The target was a ubiquitin-like domain-containing protein from Bacillota.

Target sequence: MSKIYLEVQVPGNAKTYEFAADSAMSVSKVKKQFIAQISAVEGREIFADPGQVLFCSKGLEGLLQDGEILGEVGVRSGDTIILL

Starting minibinder: DLIDIEMKKDKDGNLTVIIRASKKKKSVGEILFKSLKNIFKGLEKQGLNINVSLEILDDDDDDGDDDDEFSLQEVVDIIQNVVSIVKKIFGLN

Here is the predicted structure of the unmutated complex.
């Protein structure tokens, strides 16, 4: 298990967060965890349907698919994720 | 232009955000639609009702190989701008 730290940009509330993830986790699982943490920090729901949120890598310049594994697709510590 | 955002209040005070995208920017338009709809529907729990619609503009011009332009930064910039305007309309910070 490899812990990585990601910058998570959320254009919908114009904020950026730093969250930890395990690089062995799937995009879908990490996405849901990040959204839950953001909702807790903000005290409200940012997205009506977390499952429909797009998980984007700025460094890879693209959308990641729910079934992909972070480390396998090339997400590294210090990378920027954008939640749309 | 290729992406146009229009905002209208109806007679009941509901806000509608209309995304107009040329076929050259269809993927950007679709991502904006899905993302803004999800975000604004989340605001429904705060008592705001914001409708989002997408219109893909019919351009009968021939297709060029660069018609399918996609820029993640363009999507981010547009969403941030739209959300900022909506916040000002409803007096949010």
């Amino acid at each position: 298990m490899s812990k990585i730290y990601l910058e998570v940009q959320v254009p919908g509330n114009a904020k950026t967060y730093e969250f930890a993830a395990d690089s062995a986790m799937s995009v879908s699982k990490v996405k849901k965890q990040f959204i839950a943490q953001i909702s807790a920090v903000e005290g409200r729901e940012i997205f009506a349907d977390p499952g429909q949120v797009l998980f984007c890598s700025k460094g890879l310049e693209g959308l990641l698919q729910d079934g992909e594994i972070l480390g396998e697709v090339g997400v590294r510590s210090g990378d920027t994720i954008i939640l749309l | 232009d290729l992406i146009d955002i229009e905002m209208k209040k109806d007679k009941d005070g509901n806000l509608t955000v209309i995304i107009r995208a040329s076929k050259k920017k269809k993927s950007v338009g679709e991502i904006l639609f899905k993302s803004l709809k999800n975000i604004f529907k989340g605001l429904e729990k705060q008592g705001l009702n914001i409708n989002v619609s997408l219109e893909i503009l019919d351009d009968d011009d021939d297709d060029g190989d660069d018609d399918d332009e996609f820029s993640l930064q363009e999507v981010v910039d547009i969403i941030q701008n739209v959300v900022s305007i909506v916040k000002k309309i409803f007096g949010l910070n």

All structures and effects on binding were predicted computationally, and none was measured.

Trial 1, N38L+K41I+F70M, was expected to reduce affinity sharply. In the starting design, the first parent, binder N38 in helix 1 lay against target F47 and D49 and hydrogen-bonded to the backbone of A48 and D49. Leucine, whose side chain cannot form such bonds, touched target A48, D49, Q52 and V53, and binder I39 lost target F47. The other mutated residues kept their partners, making N38L the likeliest cause.

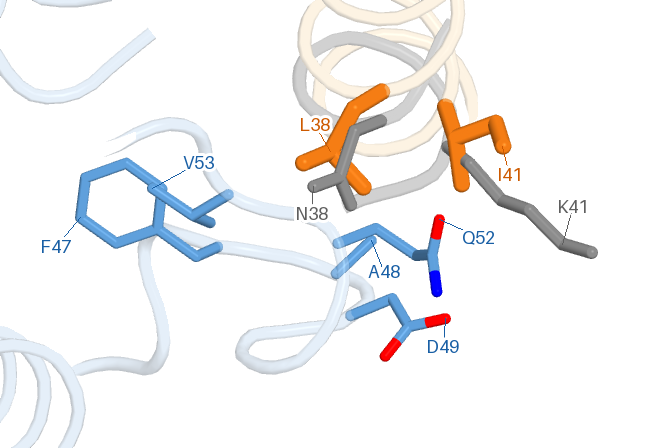
N38L and K41I, with old side chains in gray, new ones in orange, and target F47, A48, D49, Q52 and V53 in blue. In every panel, a dashed line is a polar contact in that particular model; only those that persist from model to model count as bonds in the text.

In trial 2, K41H+L72E+Q80H was predicted to bind much more weakly. Binder K41 had touched target A48, while in helix 2, L72 had met target C56 and I82, and Q80 target P11. The variant could not be placed reliably, so its contacts were unknown. Putting a carboxylate against a nonpolar patch at position 72 was a plausible cost.

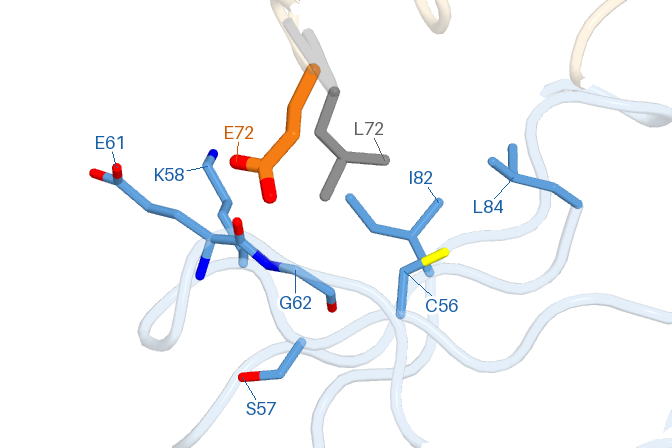
L72E overlaid on the parent's pose, near target C56, K58 and I82.

Trial 3 introduced V76E+V83I, which was expected to hurt binding. Binder V76 had rested against target P11 and I82, and glutamate exchanged those contacts for a salt bridge with target K58. Position 83 still touched target G12. The new charge pair apparently did not repay the lost hydrophobic packing.

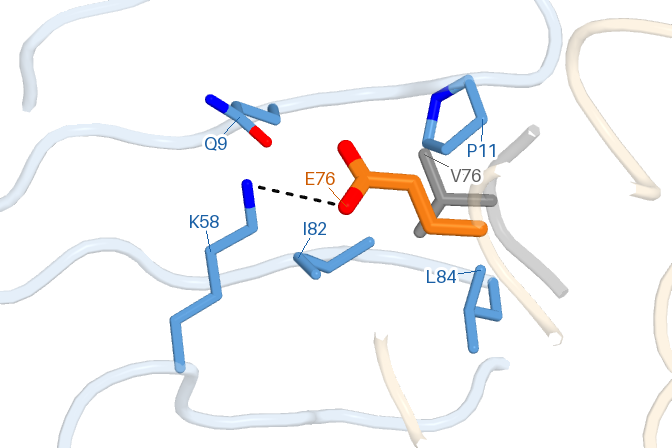
V76E among target Q9, P11, K58, I82 and L84.

The mutations of trial 4, I31P+K87Y, left predicted affinity about the same. Proline in helix 1 only grazed target L54, which isoleucine had packed against. In helix 2, lysine had brushed target N13, whereas tyrosine hydrogen-bonded to target R44 and the G12 backbone. Packing around binder V75 and V76 also shifted. Gains and losses may have cancelled, and the parent stayed.

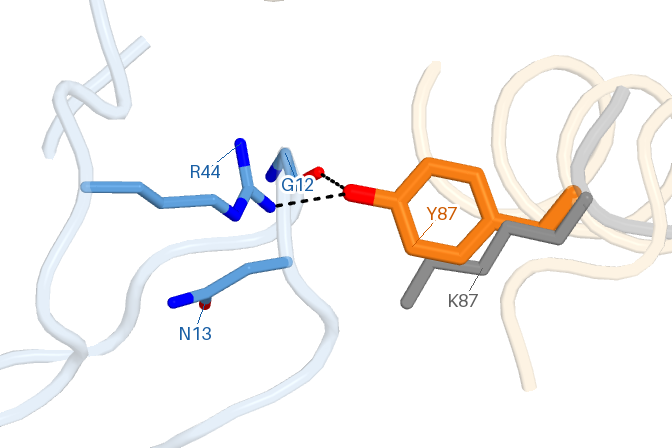
K87Y beside target G12, N13 and R44.

Trial 5, E30I+S35A, was expected to make little difference and was not kept. Binder position 30 had no lasting contact either way, and alanine met target L84 as serine had. Binder L72 and Q73 gained contacts with target E61 and K58, respectively. These perhaps offset losses in helix 1, where I31 left target L54, and N38 lost target F47 and its backbone-to-backbone bond with A48.

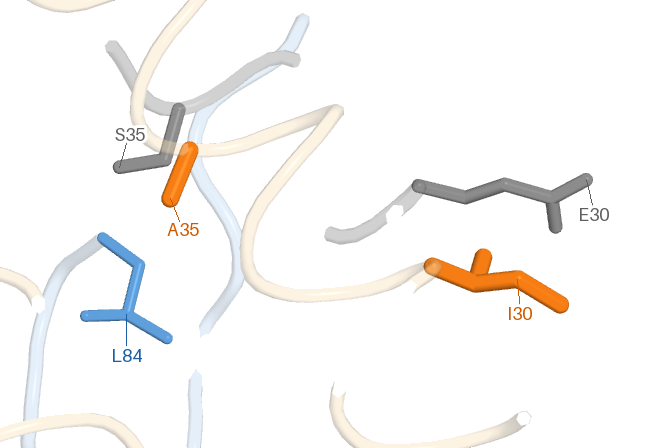
S35A and E30I, shown with target L84.

For trial 6, N38K+I39N, the prediction was far weaker binding. Both original residues had leaned on target F47, and no dependable arrangement emerged for the variant. Lysine probably could not reproduce asparagine's hydrogen bonds, while a polar residue at position 39 would be a poorer neighbor for the aromatic ring.

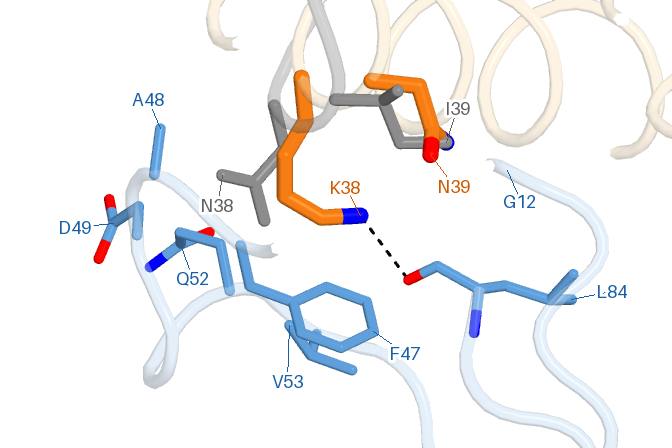
N38K and I39N near target F47, A48 and D49.

Trial 7 made I31V+V83M, which was expected to enhance affinity. The smaller valine still met target L54, and methionine in helix 2 still met target G12. A long, flexible side chain may fit better over the backbone that glycine leaves exposed, but the unchanged partners did not explain the gain or assign it to either mutation. This variant became the parent.

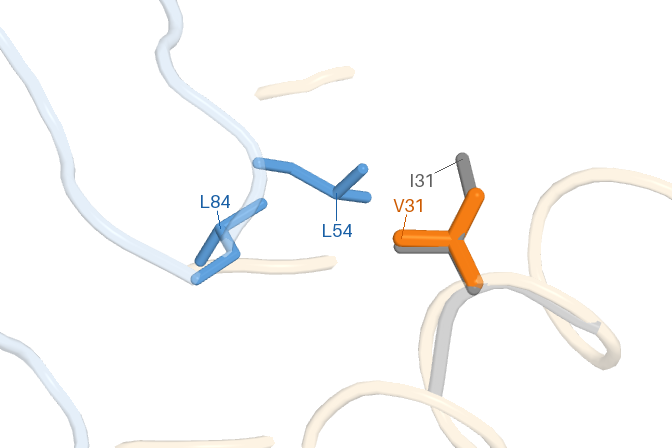
I31V next to target L54 and L84.

In trial 8, N38S+L43W+Q46W was expected to hurt binding badly. Serine lost the hydrogen bonds of binder N38 and only skimmed target A48, presumably being too short, and binder I39 again lost target F47. Binder W46 kept glutamine's contact with target R44, while W43 lost leucine's faint one. New contacts from binder K34 and K45 evidently did not compensate.

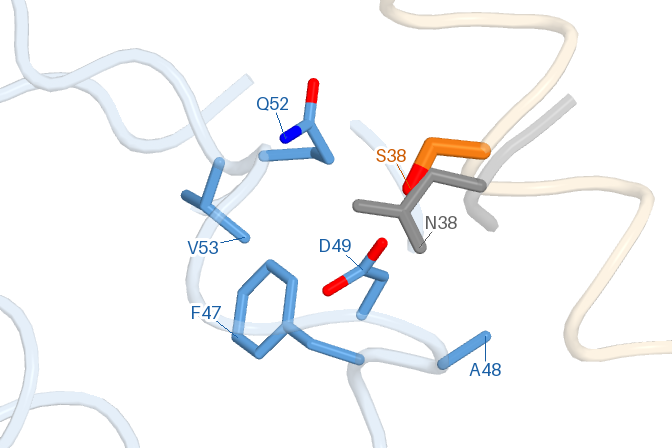
N38S with target F47, A48, D49, Q52 and V53.

Trial 9, N38L+Q46S+F70M, was predicted to bind more weakly than the parent. Leucine again replaced hydrogen bonds with packing, serine lost target R44, and methionine scarcely reached target L63. Binder V31 and I39 also lost their partners, although L72 and Q73 gained some. The repeated loss with N38L suggested that this site needed a polar side chain, though F70M accompanied it both times.

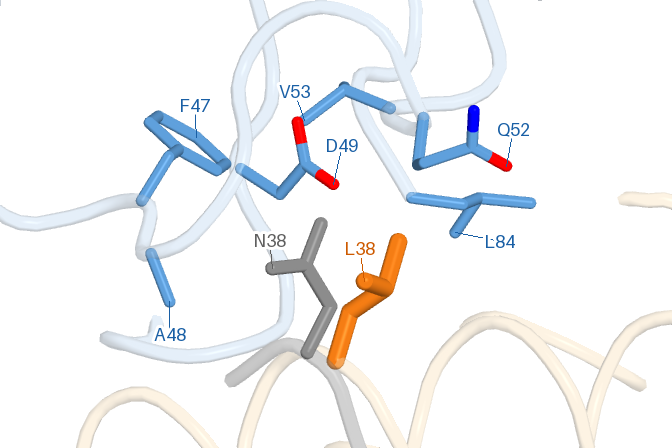
N38L among target F47, D49, Q52 and V53.

With S35A+F70Y+M83L, trial 10 was expected to reduce affinity greatly. In the binder's loop, tyrosine made only glancing contact with target G62 and L63, where phenylalanine had packed against L63. Leucine likewise loosened the contact with target G12, while alanine stayed on target L84. Helix 1 lost the same contacts as in trial 5, where S35A had been tolerated, so suspicion fell on the other two mutations.

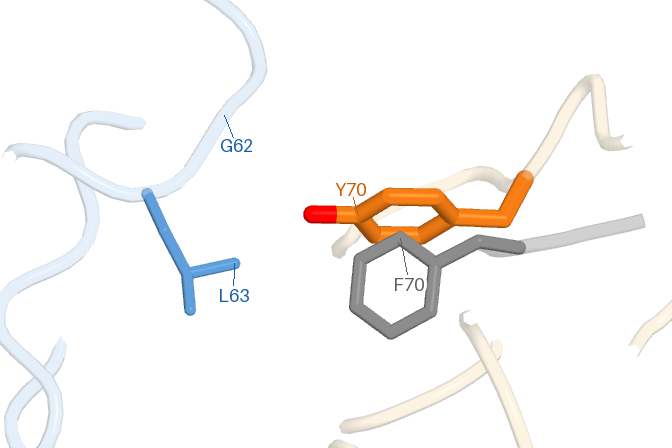
F70Y beside target G62 and L63.

Trial 11, N38W+G42V, was predicted to bind far more weakly. Tryptophan reached target F47, V53 and L84, bonding to the L84 backbone, but gave up the hydrogen bonds to A48 and D49. Valine packed against target F47 and A48, where glycine had made little contact, and binder I39 lost target F47. The added bulk may have unseated helix 1.

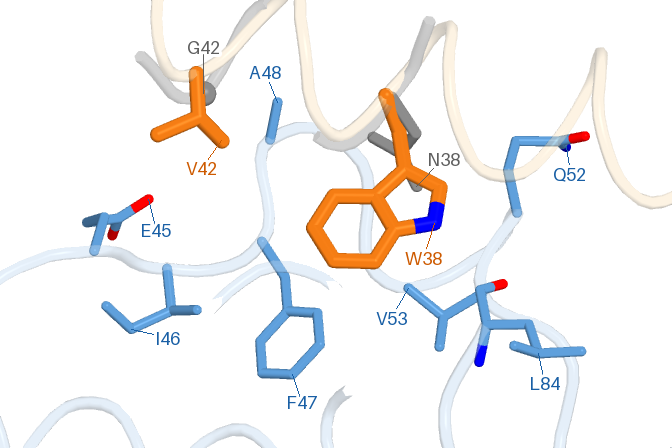
N38W and G42V near target F47, A48, V53 and L84.

In trial 12, S35L+G42Y was expected to hurt binding severely. Binder S35 had sat against target L84, and G42 had lain just within reach of target E45, I46 and A48. The variant had no trustworthy bound structure. Both mutations enlarged small residues facing the target, so crowding was a reasonable inference.

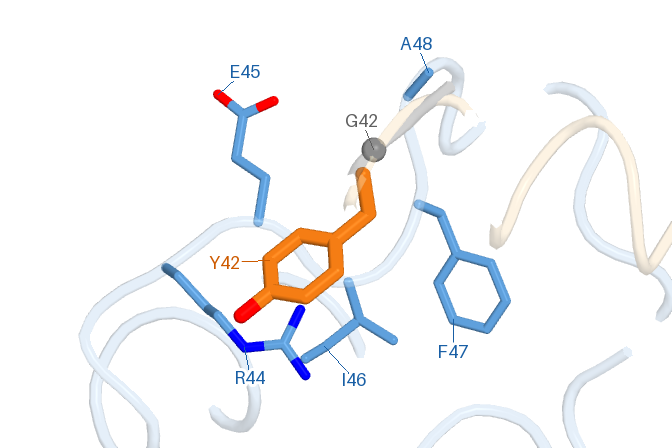
G42Y superimposed on the parent's pose, with target R44 through A48.

Trial 13 brought F70Y+I79V, which was expected to reduce affinity. Tyrosine lost phenylalanine's packing against target L63 and merely brushed L84, while valine in helix 2 retained isoleucine's contact with target P11. As in trial 10, the added hydroxyl seemed poorly suited to the leucine surface, although shortening binder position 79 could also have contributed.

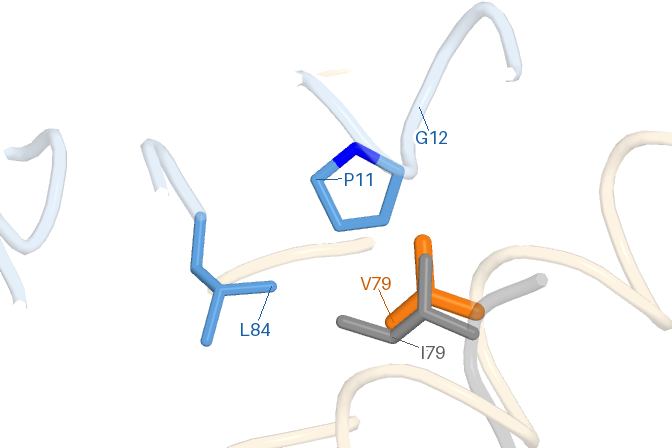
I79V alongside target P11, G12 and L84.

Trial 14, V31Y+L72K, was predicted to bind much more weakly. The parent had used V31 against target L54 and L72 against target C56 and I82, but the variant's placement was uncertain. Either charge at position 72 had now accompanied a large loss, consistent with a need for a hydrophobic residue, though the bulky tyrosine may have shared the blame.

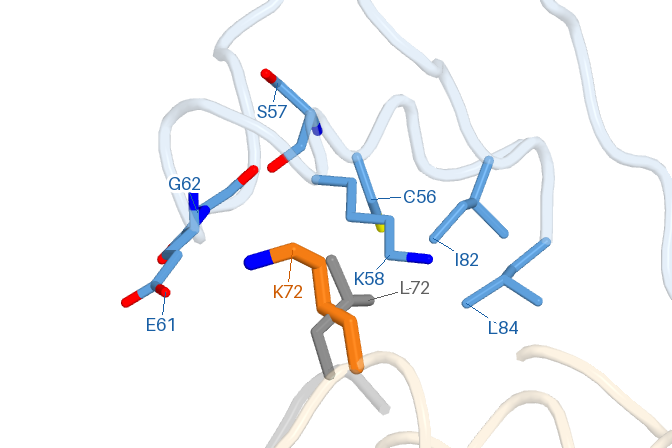
L72K near target C56, K58, E61 and I82.

The pair in trial 15, S35D+L43P, was expected to lower affinity steeply. Binder S35 had contacted target L84, and L43 had lightly touched target R44. No reliable complex was obtained to show what replaced them. Aspartate would put a charge beside a nonpolar side chain, and proline could disrupt helix 1, so either might have been responsible.

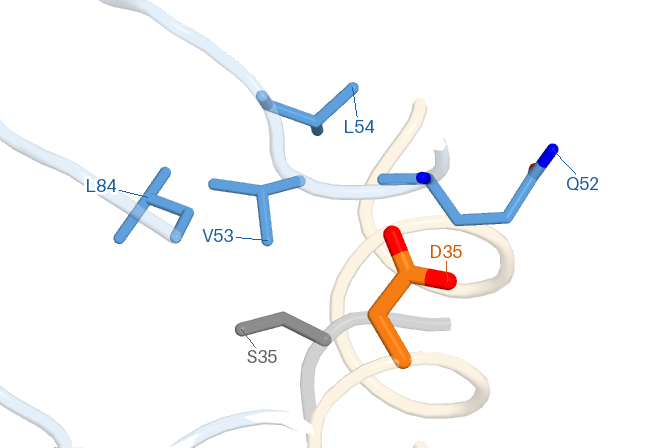
S35D placed on the parent's pose, among target Q52, V53, L54 and L84.

Trial 16, G42A+Q46E+Q80E, was predicted to bind more tightly. Alanine settled against target E45, I46, F47 and A48, a loop that glycine had hardly touched. Its methyl group may have filled a small gap while stabilizing the helix. Binder E46 stayed on target R44, a favorable match of charges although no salt bridge appeared, and E80 stayed on target P11. Their separate contributions were unresolved, and all three were kept.

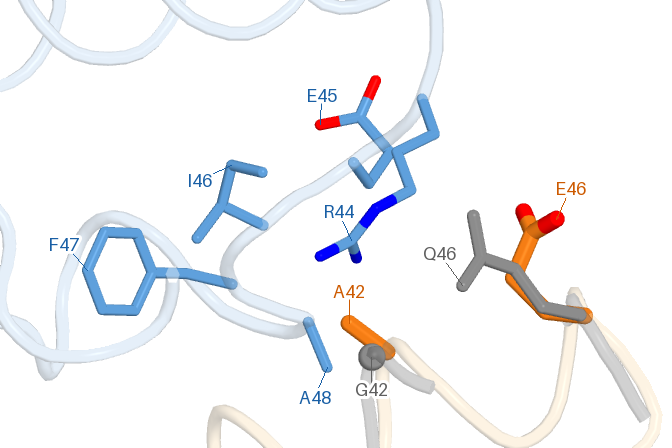
G42A and Q46E against target R44, E45, I46, F47 and A48.

The best design carried I31V+G42A+Q46E+Q80E+V83M and was predicted to bind far more tightly than the starting one, with a confidently modelled interface.

Final sequence: DLIDIEMKKDKDGNLTVIIRASKKKKSVGEVLFKSLKNIFKALEKEGLNINVSLEILDDDDDDGDDDDEFSLQEVVDIIENVMSIVKKIFGLN

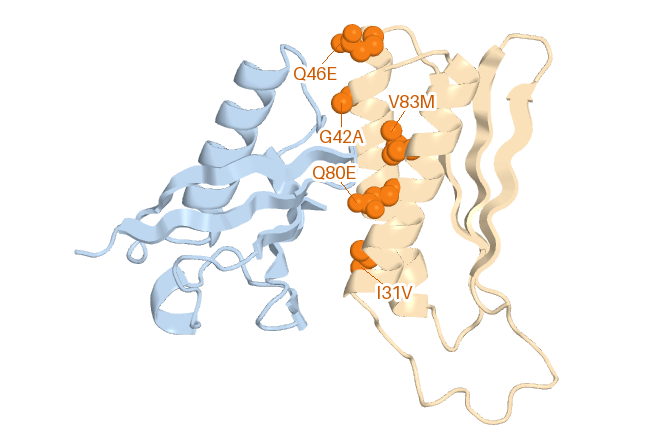
The whole final complex, with the target in pale blue, the binder in pale orange and side chains changed from the start as orange spheres.

The predictions favored a binder whose helix 1 fitted closely against the target loop from R44 to D49. That meant asparagine at binder position 38 to hydrogen-bond with the target backbone, hydrophobic I39 beside target F47, and small residues at 35 and 42. Nonpolar packing carried much of the rest: binder V31 on target L54, F70 on target L63, and L72, V75, V76, I79 and M83 across target C56, I82, L84, P11 and G12. Glutamate was accommodated at binder positions 46 and 80.

The predictions argued against replacing binder N38 or F70, placing a charge at 35, 72 or 76, adding bulk at 35 or 42, or putting proline at 43. Because mutations always came in combination, the best-supported preferences were those that recurred, above all keeping asparagine at position 38.